# Editing a nanobody against head decoration protein

The target is head decoration protein, a type of protein that sits on the outside of bacteriophage capsids. The sequence shown may cover only one domain.

Target sequence: MTVLTMSPTRGDLLKYELNASYCREAVTLKAGTNYALGSVLGRITASGKYRLSPDAEVVGDEGAEVATAVLIEAVDATAGDRTGLVVARGPAIVSKAALVFDASVDDAAKTAVKHAELSSAGIVPRDTA

Starting nanobody sequence: EVQLQASGGGFVQPGGSLRLSCAASGATSNVFAMGWFRQAPGKEREFVSAIMYAVRVQHYYADSVKGRFTISRDNSKNTVYLQMNSLRAEDTATYYCAWAGEIEEGRYTLYWGQGTQVTVSS

The two are predicted to dock like this:
């Protein structure tokens, strides 16, 4: 086996939240993906399920292209929908370096859009030491 | 060091209104959020409302108070208010102001004020 790089812990990702019981929420993660801790998620309007937030609207998953939550535990939903714990609202601070994006978010400009969308939800990404 | 002074608690009948205020003083320049928590006897302290100082000011409310309570701030960002309308017996609690801010790069802290009592009873 190659040496696995340890994924960021919750403490590496979530630098501050004013109140855990308010900021966190259990959500349904759409099947088909192995979601890493730090996954940047959007809500699918039709089903209410969450998926990795793509750069642009995806037919059938409309709404998810707006980032609204960050996953704070790894969840393997490859074989079926799974429940995952997210930060869904602020006041909260997350580390930019610990965020994990959909493959379609593949440059700095697209990443900056996701940072702005999370900030609008009160989940403020920061360059932290 | 940040000090918080909360005031405005009191006795009110159901359906009545109160306005709480909380003034922060000291090293307050790096505030990122202020808010209100409450604690009824025998219960854990619970979140009520917060205001976050981001690019745009953002307001947050626990579900139990949405539509009835409004958080606001003065221009200095050092004083927050909680307007409590349509008060119910279950709003009876000691209300605590909280201040959250960055005291060093990447290091955040939380200061609490002394509580102010809100009693809603016939």
């Amino acid at each position: 086996m190659t040496v696995l790089t340890m994924s960021p812990t919750r403490g590496d990702l979530l630098k501050y939240e004013l109140n855990a019981s308010y900021c966190r929420e259990a959500v349904t993660l759409k099947a088909g993906t192995n979601y890493a801790l730090g996954s940047v998620l959007g809500r699918i309007t039709a089903s209410g399920k969450y998926r990795l937030s793509p750069d642009a609207e995806v037919v059938g998953d409309e709404g998810a292209e707006v980032a609204t939550a960050v996953l704070i535990e790894a969840v393997d939903a490859t074989a079926g929908d799974r429940t995952g714990l997210v930060v869904a609202r602020g006041p909260a601070i997350v580390s930019k370096a610990a965020l994990v994006f959909d493959a379609s978010v593949d440059d700095a400009a697209k990443t900056a859009v996701k940072h702005a969308e999370l900030s609008s939800a009160g989940i403020v990404p920061r360059d932290t030491a | 060091e940040v000090q918080l002074q909360a005031s405005g608690g009191g006795f009110v009948q159901p359906g009545g209104s109160l306005r709480l205020s909380c003034a922060a003083s000291g090293a307050t320049s790096n505030v990122f959020a202020m808010g209100w928590f409450r604690q009824a006897p025998g219960k854990e302290r619970e979140f009520v409302s917060a205001i976050m100082y981001a690019v745009r000011v953002q307001h947050y409310y626990a579900d139990s108070v949405k539509g009835r309570f409004t958080i606001s701030r003065d221009n200095s960002k050092n004083t927050v208010y909680l307007q409590m309308n349509s008060l119910r017996a279950e709003d009876t609690a000691t209300y605590y102001c909280a201040w959250a801010g960055e005291i060093e790069e990447g290091r955040y802290t939380l200061y609490w004020g002394q509580g102010t009592q809100v009693t809603v009873s016939s």

Residues are numbered sequentially along each chain, not by an antibody scheme. The target site combines a largely hydrophobic surface (Tyr16, Leu18, Tyr22, Pro91, Ile93 and Val124) with polar Asn19 and positively charged Arg126. The nanobody meets it with all three CDR loops and with framework residues Phe37, Phe47 and Tyr60.

All structures and changes in binding are computational predictions, and none has been checked by experiment. Each design is made from, and compared with, the template, meaning the best design so far.

## Phe32Tyr + Gln58Val

Phe32Tyr + Gln58Val is predicted to destabilize the complex strongly and is not kept. In the template, Phe32 of CDR1 rests against target Tyr16, Pro91 and Ile93, while Gln58 of CDR2 hydrogen-bonds to the target backbone at Ser119 and Gly122. Tyrosine adds a hydroxyl near nonpolar groups, and valine's side chain cannot hydrogen-bond. Either could contribute, but the design yields no reliable bound structure.

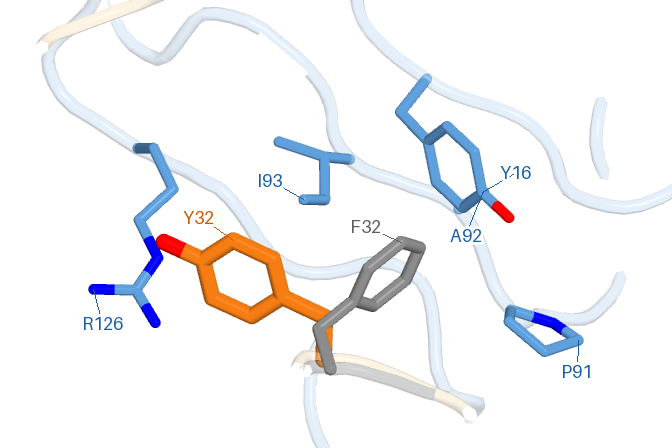
Phe32Tyr is shown with the old side chain in gray, the new one in orange and target residues, including Tyr16, Pro91 and Ile93, in blue. Dashes in these pictures mark polar contacts in a single prediction; the discussion ignores those that don't recur across predictions.

## Phe32Leu

Phe32Leu is predicted to impair binding, so the template stands. Leucine is hydrophobic but smaller than phenylalanine, and may cover target Tyr16, Pro91 and Ile93 less fully. Its placement is uncertain.

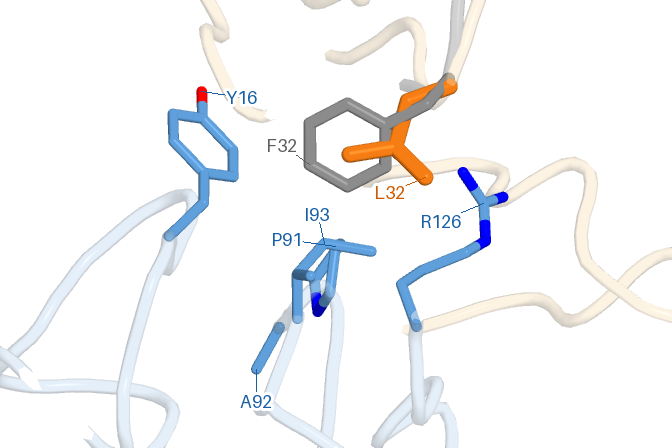
Phe32Leu is shown beside target Tyr16, Pro91 and Ile93.

## Ala50Trp

In CDR2, Ala50Trp is predicted to impair binding severely and is dropped. The alanine methyl group already touches target Pro91, so there is probably no room for an indole ring. No dependable binding mode emerges.

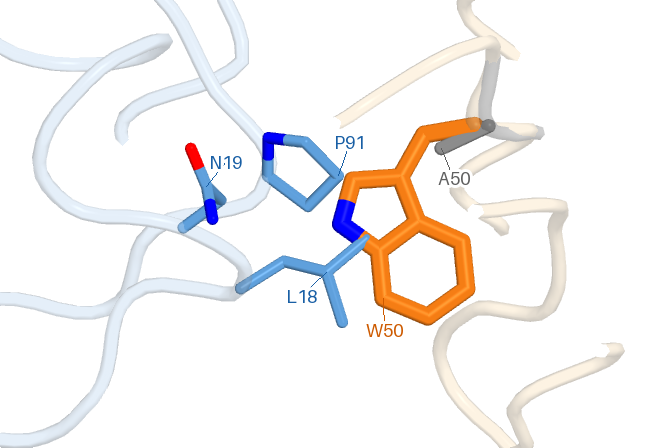
Ala50Trp is overlaid on the template's pose near target Leu18, Asn19 and Pro91.

## Tyr108Trp

The CDR3 edit Tyr108Trp is predicted to destabilize the complex and is not retained. Tyr108 lies against target Tyr16 and Ile93 and hydrogen-bonds to Arg126. Tryptophan, which cannot be placed reliably, is bulkier and lacks the hydroxyl, so it may serve both roles less well.

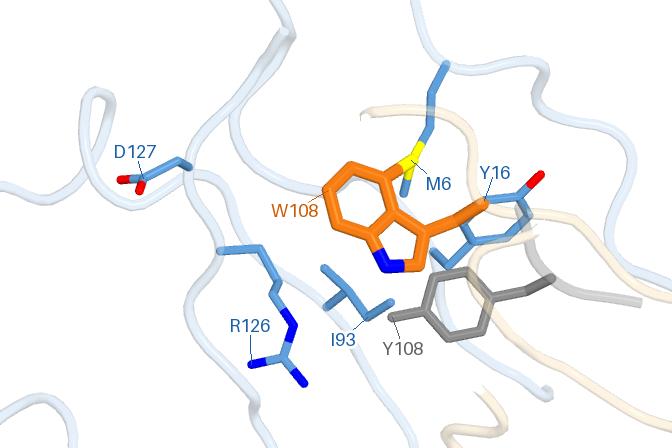
Tyr108Trp appears with target Tyr16, Ile93 and Arg126.

## Phe32Tyr + Ala100Arg

Together, Phe32Tyr + Ala100Arg are predicted to impair binding greatly, and the template stays. Ala100 in CDR3 contacts target Tyr16, as Phe32 does. A long, charged arginine could crowd that ring, but the bound geometry is unclear and the two edits' effects cannot be separated.

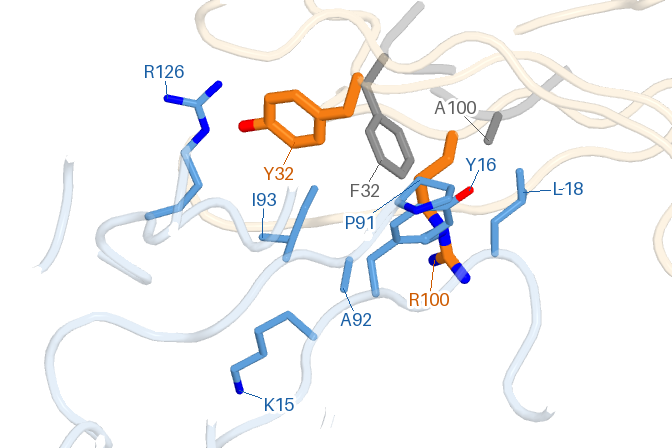
Phe32Tyr + Ala100Arg is shown with target Tyr16, Leu18, Pro91 and Ile93.

## Phe32Glu

Phe32Glu is predicted to destabilize the complex strongly and is discarded. Although no trustworthy structure results, a likely cost is replacing a ring with a water-seeking carboxylate beside target Tyr16, Pro91 and Ile93.

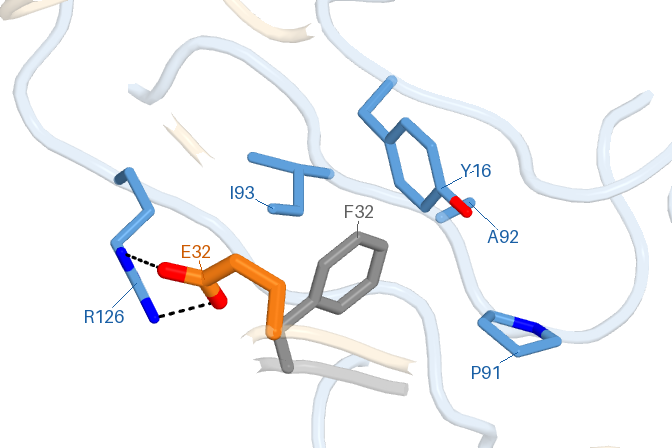
Phe32Glu is drawn with target Tyr16, Pro91 and Ile93.

## Glu102Lys

Glu102Lys, in CDR3, is predicted to impair binding severely and is not kept. Glu102 only grazes target Arg126, but opposite charges attract without close contact. Lysine plausibly turns that attraction into repulsion, though its position is unresolved.

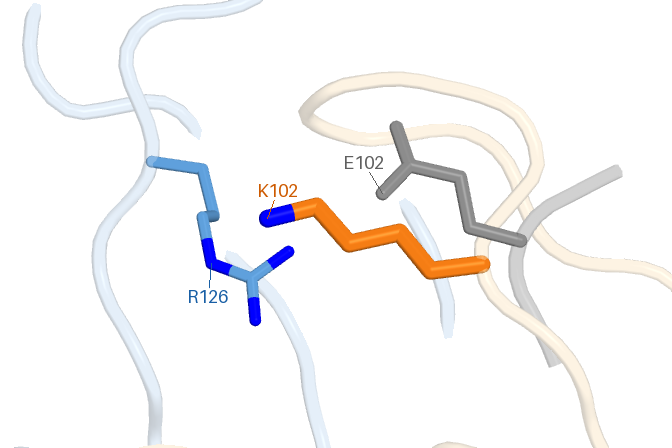
Glu102Lys is overlaid on the template's pose beside target Arg126.

## Arg56Lys

Arg56Lys is predicted to leave binding about the same, and the template is unchanged. This CDR2 arginine just reaches target Ser120, and lysine keeps the charge without making any lasting contact.

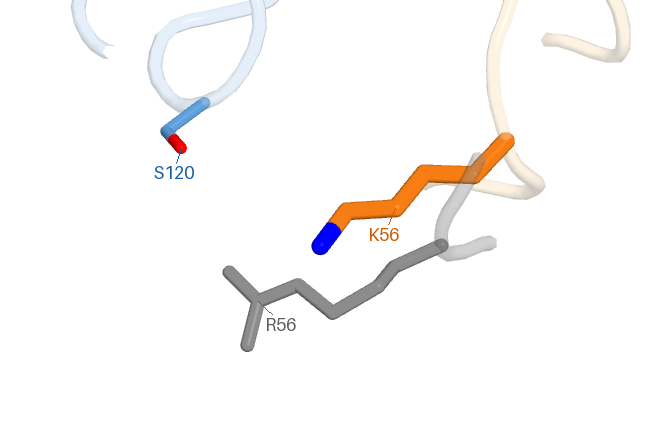
Arg56Lys is shown near target Ser120.

## Thr109Tyr

Thr109Tyr has little predicted effect on the complex and is not adopted. The CDR3 threonine brushes target Tyr16, whereas tyrosine finds no consistent partner. Binder Arg56 settles against target Ser120, with no evident net benefit.

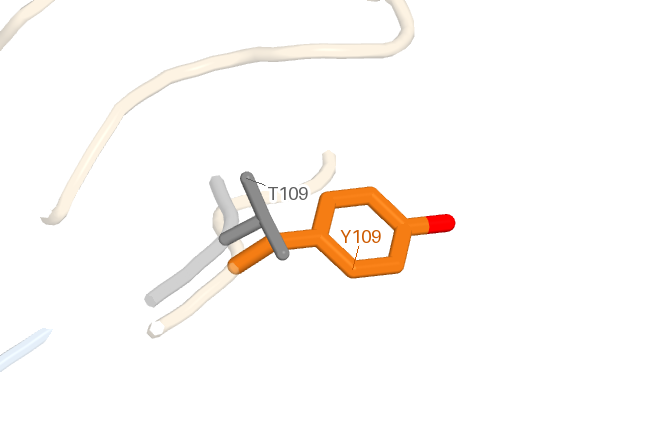
Thr109Tyr is shown with no target residue close enough to draw.

## Leu110Val

Leu110Val is predicted to destabilize the complex greatly and is dropped. Leu110 in CDR3 makes only marginal contact with target Tyr16 and Leu18, and the valine design has no well-defined binding mode. These contacts do not explain so large a loss.

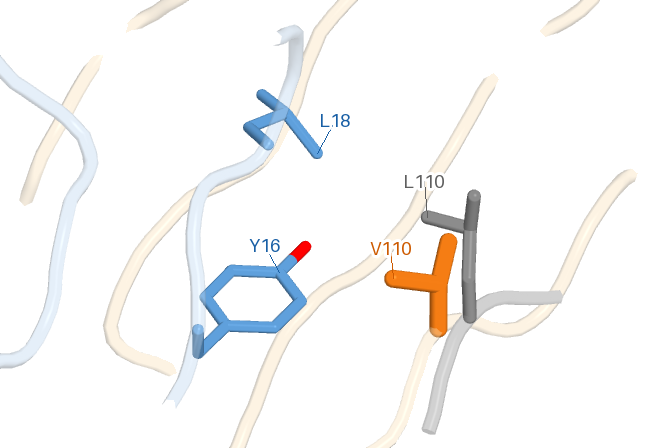
Leu110Val appears beside target Tyr16 and Leu18.

## Leu110Gln

Leu110Gln is predicted to improve binding, and this design becomes the template. Glutamine replaces leucine's glancing contacts with a hydrogen bond to target Tyr16. Its flexible, amide-tipped side chain apparently gains enough to outweigh the lost contact between binder Phe47 and target Asn19.

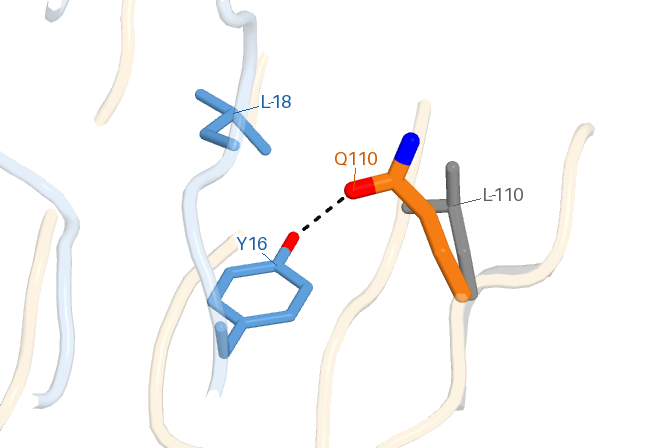
Leu110Gln appears beside target Tyr16 and Leu18.

## Met52Phe

In CDR2, Met52Phe is predicted to stabilize the complex and is carried forward. Phenylalanine contacts the same target residues as methionine: Pro91, Gly122 and Val124. A flat, rigid ring may fit this nonpolar patch better than a flexible chain. Binder Val55 also gains contact with target Val124, while binder Ala33 and Ala50 lose theirs with Pro91.

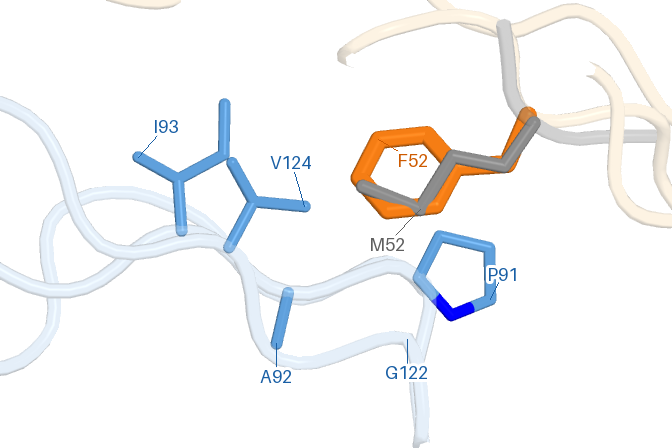
Met52Phe is shown with target Pro91, Gly122 and Val124.

## Phe32Glu + Tyr108Arg

Phe32Glu + Tyr108Arg is predicted to impair binding severely and is discarded. In the current template both rings lie against target Tyr16 and Ile93, and Tyr108 also meets target Lys15. With charges replacing them, no credible bound structure is obtained. Phe32Glu alone is already strongly unfavorable in the starting design, so the arginine's share is unknown.

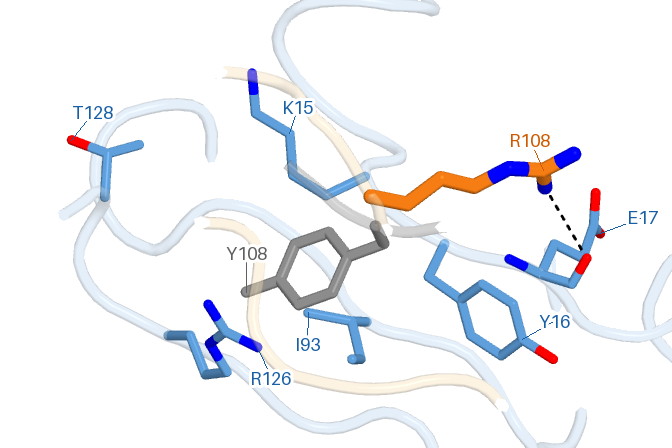
Tyr108Arg is drawn with target Lys15, Tyr16, Ile93 and Arg126.

## Gln110Phe

Gln110Phe is predicted to destabilize the complex strongly, so glutamine stays. Phenylalanine cannot preserve the side-chain hydrogen bond to target Tyr16, and its placement is uncertain. Since valine also fares badly against leucine, shape may matter as well as polarity: a rigid ring or a branch next to the backbone may fit poorly.

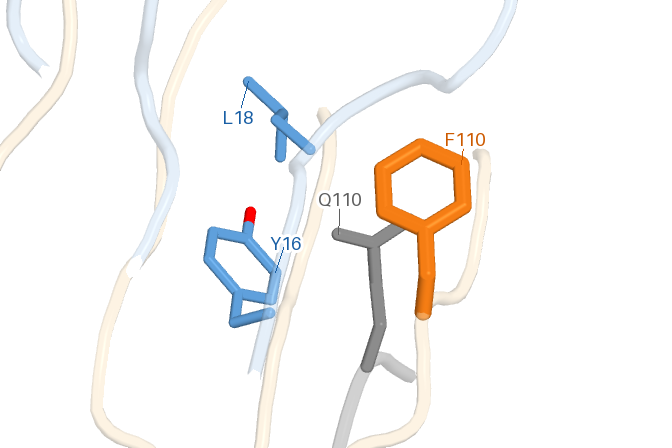
Gln110Phe appears beside target Tyr16 and Leu18.

## Gly106Lys + Tyr108Gln

The CDR3 pair Gly106Lys + Tyr108Gln is predicted to impair binding greatly and is not kept. Gln108 still touches target Tyr16 but loses the tyrosine's contacts with Lys15 and Ile93. Lys106 merely skims target Asp127 and Ala129, where glycine skims Thr128, and binder Val55 loses contact with target Val124. The missing ring is a plausible cause, though replacing glycine could also alter the loop.

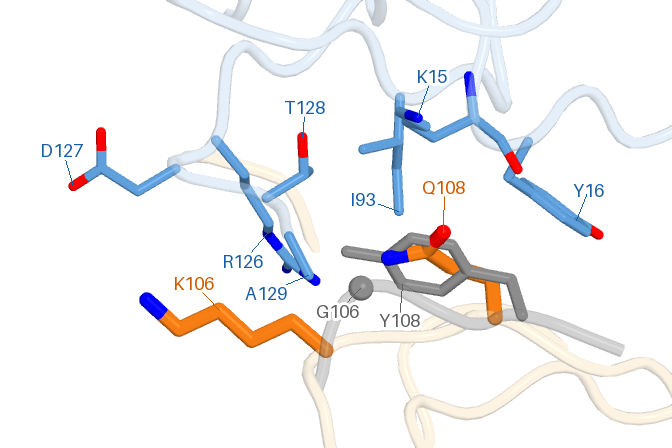
Gly106Lys + Tyr108Gln is shown with target Lys15, Tyr16, Ile93 and Asp127 through Ala129.

## Phe32Val + Ala54Met

Phe32Val + Ala54Met is predicted to improve binding, and both edits enter the template. Val32 gives up phenylalanine's contact with target Ile93 and only brushes Tyr16. In CDR2, Met54 reaches target Ile93, Val124 and Arg126, whereas alanine meets only Val124. Binder Phe52 also gains contact with target Ile93. Meanwhile, binder Val55 leaves target Val124, and binder Gln58 loses a hydrogen bond to the backbone of target Ser120.

CDR2 appears to take over coverage of target Ile93, which could explain why a smaller residue at binder position 32 is tolerated here while leucine alone is not. Neither edit is tested separately, so the gain belongs to the pair.

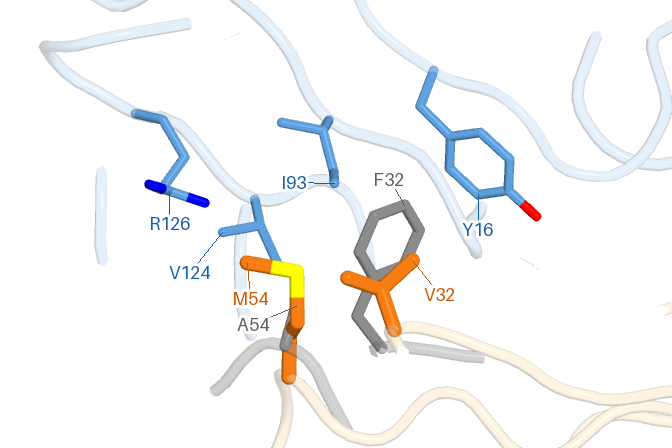
Phe32Val + Ala54Met is shown with target Tyr16, Ile93, Val124 and Arg126.

## Glu105Ser

With Glu105Ser, predicted binding is essentially unchanged, and the template stands. The CDR3 glutamate has no persistent target partner, and serine makes only light contact with target Ala129.

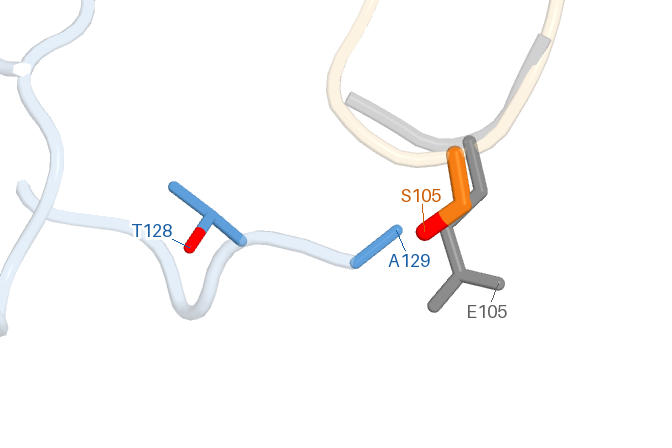
Glu105Ser is drawn near target Thr128 and Ala129.

## Arg107Glu

Arg107Glu is predicted neither to stabilize nor to destabilize the complex appreciably and is not adopted. Neither side chain holds a contact with the target, which probably explains why this CDR3 position tolerates a charge reversal.

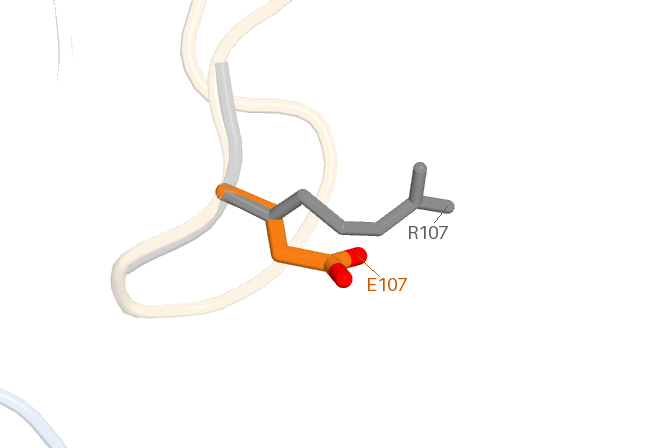
Arg107Glu is shown with no target residue close enough to draw.

## Final design

The best design carries Phe32Val + Met52Phe + Ala54Met + Leu110Gln. It is predicted to bind far better than the starting nanobody, and its interface is modelled with moderate confidence.

Final sequence: EVQLQASGGGFVQPGGSLRLSCAASGATSNVVAMGWFRQAPGKEREFVSAIFYMVRVQHYYADSVKGRFTISRDNSKNTVYLQMNSLRAEDTATYYCAWAGEIEEGRYTQYWGQGTQVTVSS

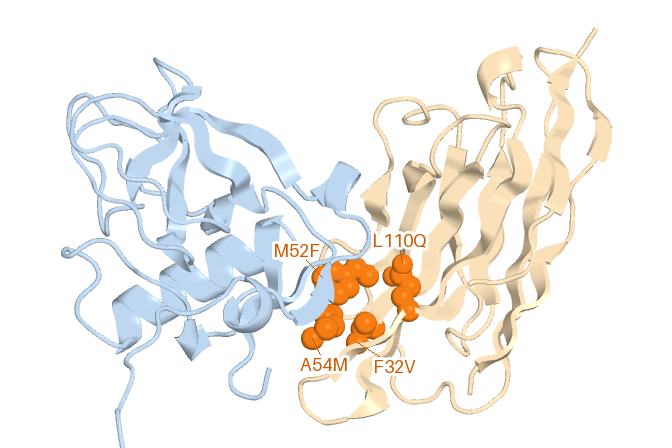
The final complex is shown with the target in pale blue, the binder in pale orange and the side chains that differ from the start as orange spheres.

## What the target wants from a binder

The predictions favor hydrophobic coverage of target Pro91, Ile93 and Val124, supplied by an aromatic ring at binder position 52 and a long nonpolar side chain at 54. Framework Phe37, Phe47 and Tyr60 extend the interface over target Leu18, Asn19 and Tyr22, although no edit tests them.

Around target Tyr16, the favored binder residues are a small Ala100, an aromatic Tyr108 and a hydrogen-bonding Gln110. Target Arg126 forms a hydrogen bond with binder Tyr108 and a salt bridge with binder Glu102, which argues for keeping that hydroxyl and that negative charge. Binder positions 56, 105, 107 and 109 tolerate the edits tried.

In the binder, the predictions disfavor tryptophan at 50 or 108, positive charge at 102, valine or phenylalanine at 110, and negative charge at 32. They support a smaller residue at 32 only in a design where CDR2 also covers target Ile93.